Antibody Fv substitutions at the interface with β-L-arabinobiosidase

Target, β-L-arabinobiosidase (HypBA2) from Bifidobacterium longum subsp. longum, possibly a single domain: TNVDSASKSTTNVAKDADVTGTTYAEKDTNYPAKNAVDGKTVMESFWGTKGSENKTDTLNIKFKDGKQKIDDIRLYFYQSSSSQTISGYAEPANYKLEYQKDDGTWAPIADQVRTPNYAGANYNRIQFTPVETTTIRVTFTPQAGMAVGVKEIEAYNT

Starting Fv: VH: QVQLVQSGAEVKKPGASVKVSCKAFGYTFTGHALHWVRQAPGQGLEWVGWINPNSGDTNYAQKFQGRVTMTRDTSISTAYMELSRLRSDDTAVYYCARVRWGYEAFDIWGQGTMVTVSS VL: DIQMTQSPSSVSASVGDRVTIACRASESISSYLNWYQQRPGKAPQLLIYAASRLQSGVPSRFSGSGSGTDFTLTINSLQPEDFATYYCQQSWYYPWTFGGGTKLEIK

Here is the predicted structure of the unmutated complex.
């Protein structure tokens, strides 16, 4: 565990968030949206968009404890391997991060520093000037012929 | 100073191909998506597609699928757009433009390359 | 495809005037709406991104507003150098699309 003082981090406020409003409601209960906020980054626990006819799909994350100040989002993508049973998944071609303003409208998180700059196959860290919000959402454009799997999204105030 | 410098004007016959280059200066070429946008004379702007200069991955507007090829040479920080089977309605100024991740906007544009297709 | 409808197609105004240009998306694009200025014979230049954020180096007389489907570019004190064509553009999903443009003529 990383509970020592040098690496002790803030609380992941996205854990167990309300994912209502996510645009693709998985018919198969194996890959529902709640898997993206269950605190697990294992291969079998992800929100999957395979079968979606939408050009993009949006994961909606309403924090369980209400309004939070955040400056750090971490995204973990599922990527299919040649020897695994779950196929057709790769990191998105593009993802857009937004926060909900107090008046209920959405604004892009416009001052992002992404590591890596392009969507990475697994881990992605996005740092930004803090916003205060109850809800974030991420809209994914898949690579041609692929679906997007999100193992976890985390949000922190670092 | 950050800039994109494009190759010179081209005159082509219908059925031919054209390859336009776009050389980047003053920034890390592989760190930003590069898009191509065209503008027919007296008309508005039309998106052609984009390339990820790091991976070489591309995404084309459906209208150009099968006729456009976008490539790059990272050793000389240069992107290319090739359009084949040209027809008169491909006459336009072709721009390359940089996108910064997270902004989703064209923050730097090349000067444009006029491609004229006439019989 | 998301159709972007821009109005008016042209406007004639005097130095010092306030000018407002409207842009409507055929479906919600959230706040992924950009504005560009194109002077005759030149490449477009970014003015506003994310509906309302001013690009670095752009004078504060330019402002943008709106979300969802209805957006506005405002020039509060028109200057001679603002004579140009203005385009809105959505970056919500591919293909990225532009409005038809608004030609601003200074008179």

Heavy- and light-chain residues are prefixed H: and L:, and target residues have no prefix. Numbering is sequential along each chain and follows no antibody scheme. Every structure and binding outcome here was computed rather than measured.

In the starting model, the light chain covered a patch of target strands. L:Y32 lay against K96, E98 and P108, L:W92 against K96 and T139, and L:Y93 against the loop residue K55. The heavy chain met the loops, with H:W101 on N117 and Y118 and H:Y103 on A110. Each candidate was built on and compared with the template, the best design up to that point.

1. Following H:N52->E + H:G102->N + L:Y32->V, predicted binding was greatly reduced. H:N52 had rested on Y118, H:G102 had sat near I109 and A110, and L:Y32 had hydrogen-bonded to the L97 backbone. Valine cannot reproduce that bond or the ring's broad coverage, a plausible cost. The Fv could not be placed reliably, however, so the cause remained open.

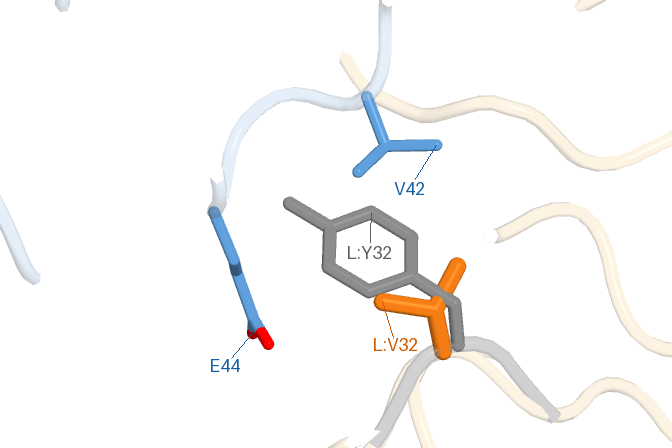
L:Y32->V near target V42 and E44, with the old binder laid onto the new pose (old side chain gray, new orange, target residues blue). These views use one predicted model apiece and draw its polar contacts as dashes; a bond that most other predictions lack is treated as absent in the text.

2. The thing to know about L:A50->F + L:R53->M + L:S91->D is that it severely weakened the modelled interaction. The original residues had met P108, A110 and K96, respectively. Phenylalanine may have been too bulky beside P108, but no trustworthy placement emerged to check this.

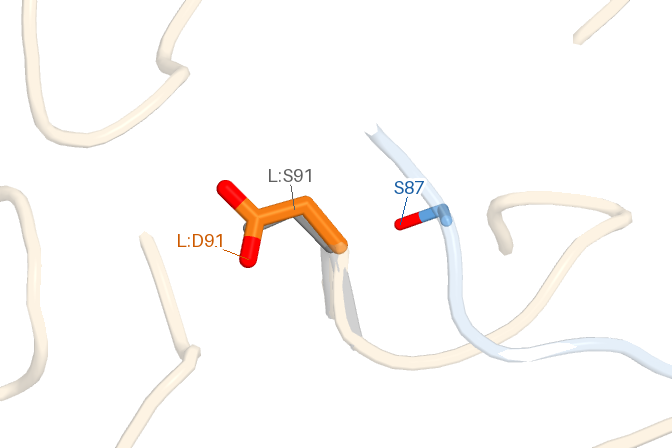
L:S91->D near target S87, with the old binder laid onto the new pose.

3. H:D57->N + H:E104->D + L:W96->Y was a large predicted improvement and became the template. In CDR-H3, H:E104 had only grazed N94 and K96, whereas the shorter aspartate formed a salt bridge with K96. In CDR-L3, L:Y96 hydrogen-bonded to the same lysine, where tryptophan had made no lasting contact. H:N57 stayed clear of the target, and L:S30 lost its bond to R137. Better partners for the charged tip of K96 probably explained the gain.

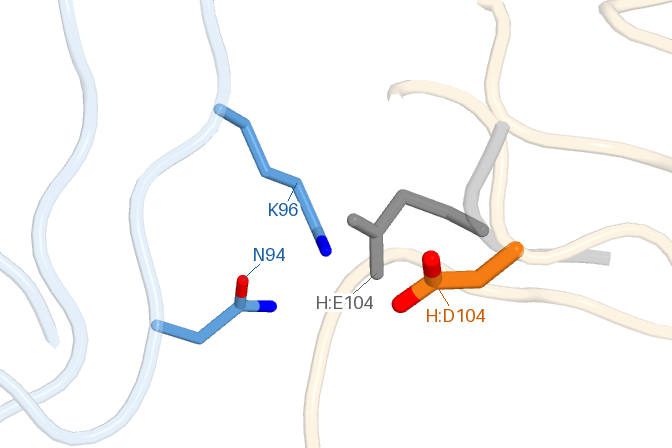
H:E104->D with target N94 and K96.

4. Following H:N54->L + H:G102->H + L:S91->Q, computed binding was reduced. Leucine settled against Y118, and histidine reached D111, Q112 and R114. However, L:Q91 lost the serine's backbone hydrogen bond to K96, and H:Y103 let go of P108 and the D111 backbone. These losses apparently outweighed the added packing.

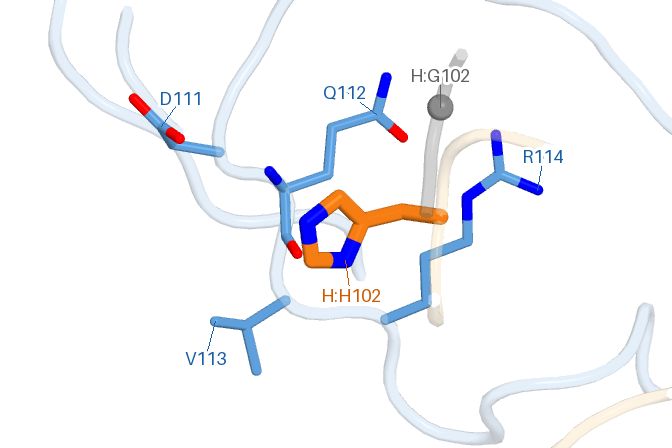
H:G102->H with target D111, Q112 and R114.

5. The pair L:Y93->T + L:Y96->W slightly weakened the predicted interaction. L:Y93 had covered K55, T56 and T141, while threonine merely brushed T56. Restoring tryptophan removed the hydrogen bond from L:Y96 to K96. Either loss could have contributed.

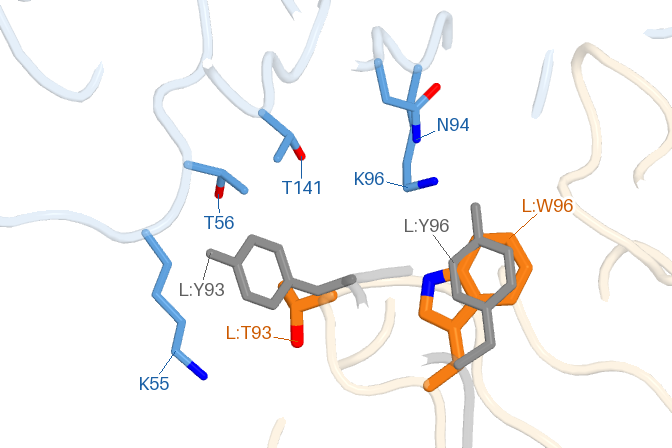
L:Y93->T + L:Y96->W with target K55, T56, K96 and T141.

6. H:R100->Y + H:W101->Y + L:Y93->T was a predicted improvement on the template and replaced it. In the template H:W101 had leaned on N117 alone, while tyrosine lay against both N117 and Y118. Neither residue at H:100 held a stable contact, and L:T93 again gave up the tyrosine's packing. The fit at H:101 may have helped, though no substitution was isolated.

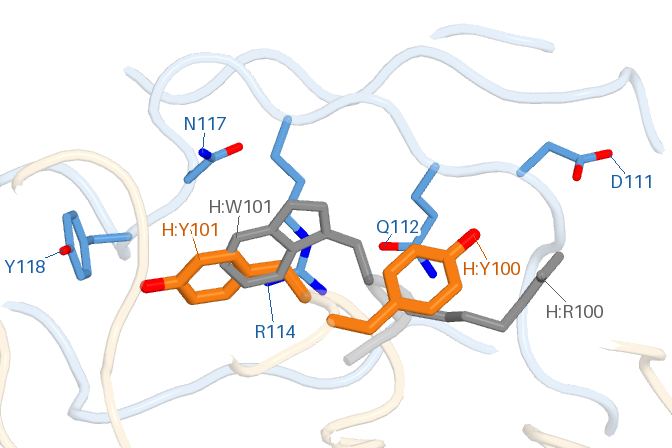
H:W101->Y + H:R100->Y with target Q112, R114, N117 and Y118.

7. Following H:Y101->H alone, predicted binding fell sharply. Histidine did not maintain the contacts with N117 and Y118, and L:W92 came away from K96. New hydrogen bonds to Q143 and the A110 backbone did not compensate. The smaller, more polar ring seemed a poor match for this loop.

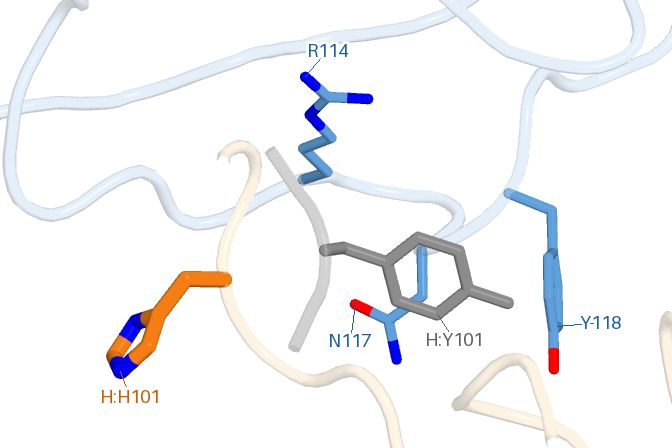
H:Y101->H with target R114, N117 and Y118.

8. The main point about H:Y100->W + H:Y101->N + H:G102->A is that it weakened the modelled interaction. Alanine added packing against Q112 and R114, but H:W100 found no partner and asparagine lost N117 and Y118. Removing the ring at H:101 was the likeliest cost.

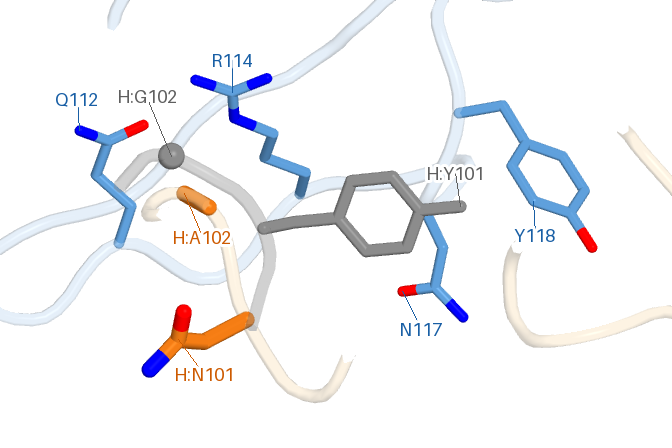
H:Y101->N + H:G102->A with target Q112, R114, N117 and Y118.

9. H:Y100->W + H:G102->A + L:T93->I brought essentially no predicted change from the template. Alanine nestled against Q112, tryptophan skimmed it, and isoleucine only brushed K55 and T56. H:N57 gained a bond to Q143 while H:Y103 left P108, so small gains and losses may have cancelled. The comparison with candidate 8 again pointed to the value of H:Y101.

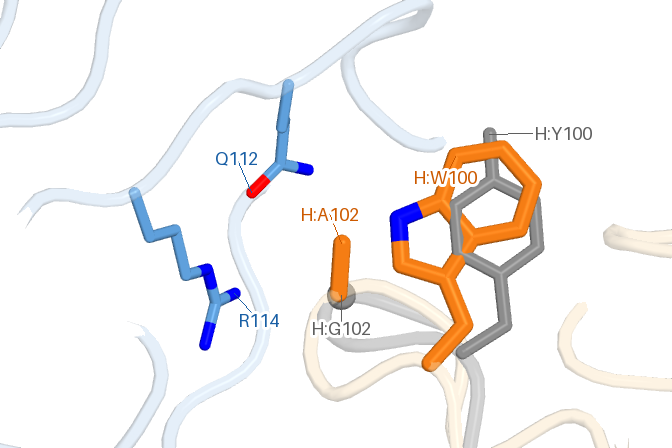
H:G102->A + H:Y100->W with target Q112 and R114.

10. Following H:Y101->W + L:S28->E, expected binding was about the same. Tryptophan kept N117 but not Y118, L:28 remained out of contact, and H:N57 picked up Q143. Another large aromatic thus appeared tolerable at H:101, but the template was kept.

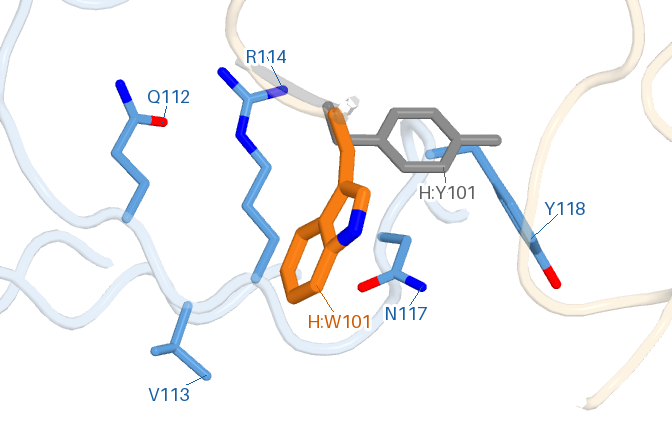
H:Y101->W with target R114, N117 and Y118.

11. The combination H:H32->Y + H:Y100->W + H:G102->A slightly strengthened the predicted interaction and became the template. As in candidate 9, alanine's methyl group met Q112, tryptophan skimmed it, and H:N57 bonded to Q143. H:N52 lost Y118, and L:Y94 lost its bond to N94. In CDR-H1, both histidine and tyrosine only grazed N117, so the contacts did not clearly explain the small advantage.

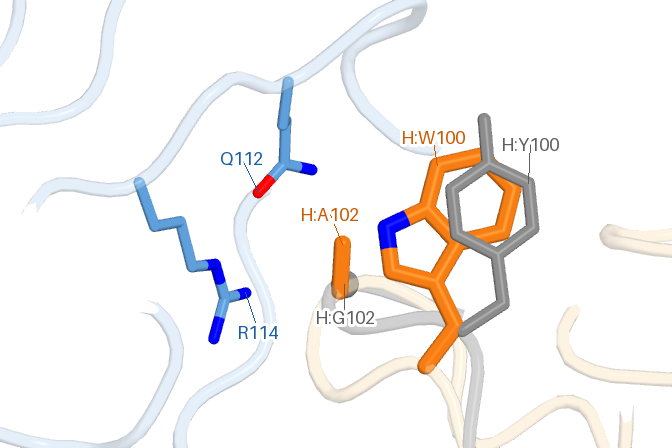
H:G102->A + H:Y100->W with target Q112 and R114.

12. H:Y101->T + H:Y103->V + L:W92->Q was a large predicted regression from the template. Threonine held N117 but lost N94 and Y118. H:Y103 had rested on P108 and hydrogen-bonded to the backbone of I109, D111 and Q112, bonds that valine's short, nonpolar side chain cannot make. Glutamine surrendered the tryptophan's packing against K96 and T139. New CDR-H1 bonds to N117 and Y118 did not rescue the design, and the damage could not be assigned to any one ring.

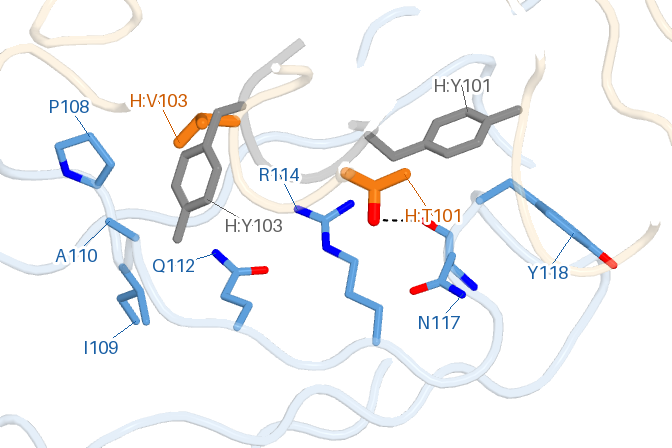
H:Y101->T + H:Y103->V with target P108, I109, Q112, N117 and Y118.

13. Following H:S55->R + H:V99->I + H:Y101->H, modelled binding was reduced. Arginine made a new salt bridge to E91, while H:99 stayed off the target. Histidine retained N117 and Y118 this time, but lost N94, its backbone bonding to R114 instead. H:N54 also released Y118, and L:D1 lost its salt bridge to K55. The added charge pair was apparently too little to offset this.

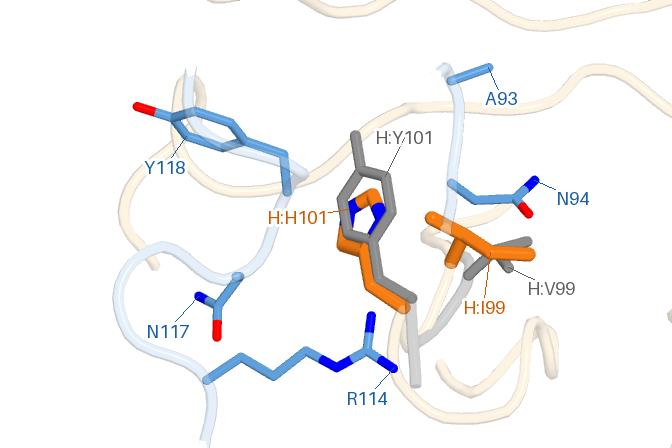
H:Y101->H + H:V99->I with target N94, R114, N117 and Y118.

14. The thing to know about H:Y32->H + H:W100->Y + H:Y101->W is that it slightly weakened the computed interaction. The first two positions kept their glancing contacts. H:W101 covered N117 and Y118 but lacked the tyrosine's packing and backbone bond to N94. H:D104 also lost its bond to N94 as L:Y94 regained one, suggesting a modestly poorer fit around that residue.

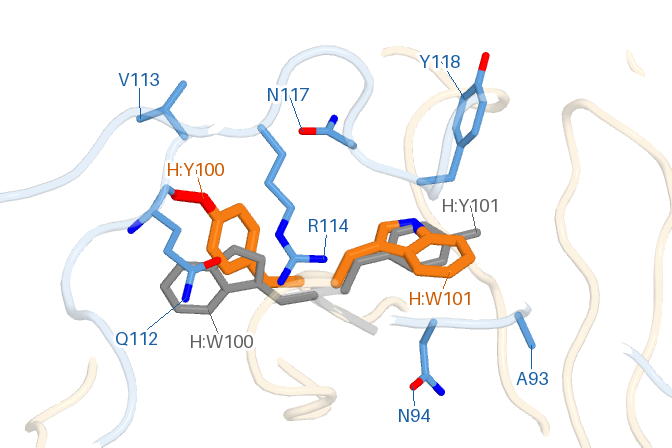
H:Y101->W + H:W100->Y with target N94, Q112, N117 and Y118.

15. H:V99->I + H:Y101->H + L:T93->D was a steep predicted regression from the template. Aspartate formed a salt bridge with K55, but L:D1 lost its own, and H:I99 again made no lasting contact. Histidine kept N117, Y118 and the backbone bond to N94, losing only the packing against N94. These modest changes did not account for the size of the drop.

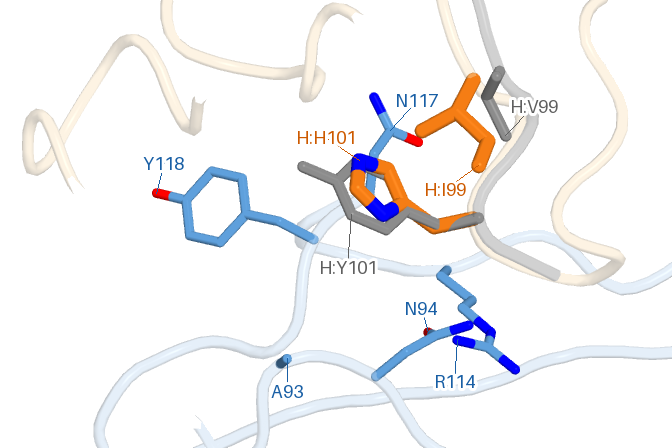
H:Y101->H + H:V99->I with target A93, N94, N117 and Y118.

The best design overall was candidate 11, predicted to bind far better than the starting Fv. Relative to the start, it carried H:H32->Y + H:D57->N + H:R100->W + H:W101->Y + H:G102->A + H:E104->D + L:Y93->T + L:W96->Y.

Final Fv: VH: QVQLVQSGAEVKKPGASVKVSCKAFGYTFTGYALHWVRQAPGQGLEWVGWINPNSGNTNYAQKFQGRVTMTRDTSISTAYMELSRLRSDDTAVYYCARVWYAYDAFDIWGQGTMVTVSS VL: DIQMTQSPSSVSASVGDRVTIACRASESISSYLNWYQQRPGKAPQLLIYAASRLQSGVPSRFSGSGSGTDFTLTINSLQPEDFATYYCQQSWTYPYTFGGGTKLEIK

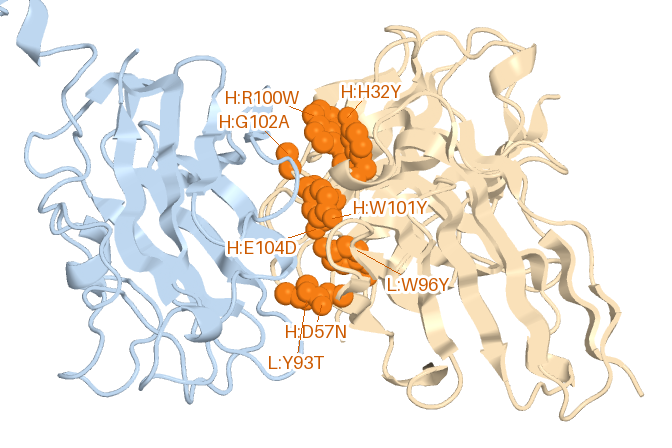
The whole final complex, with the target pale blue, the binder pale orange and side chains that differ from the start as orange spheres.

The predictions favored a binder that surrounded target K96 with a short acid at H:104, tyrosine at L:96, a backbone hydrogen bond from L:S91, and the rings of L:Y32 and L:W92. In CDR-H3 they favored tyrosine at H:101, lying across N94, N117 and Y118, and tyrosine at H:103, covering P108 and bonding to the loop backbone beyond it. Tryptophan was a near substitute at H:101, and glycine or alanine suited H:102 beside Q112.

The clearest thing to avoid was histidine at H:101, which lowered predicted binding alone and in every combination tried. Asparagine or threonine there, removal of the rings at L:32, L:92 or H:103, bulk at L:50, and replacement of L:S91 also accompanied declines, though only alongside other substitutions. New salt bridges to E91 or K55 did not rescue designs that had given up H:Y101.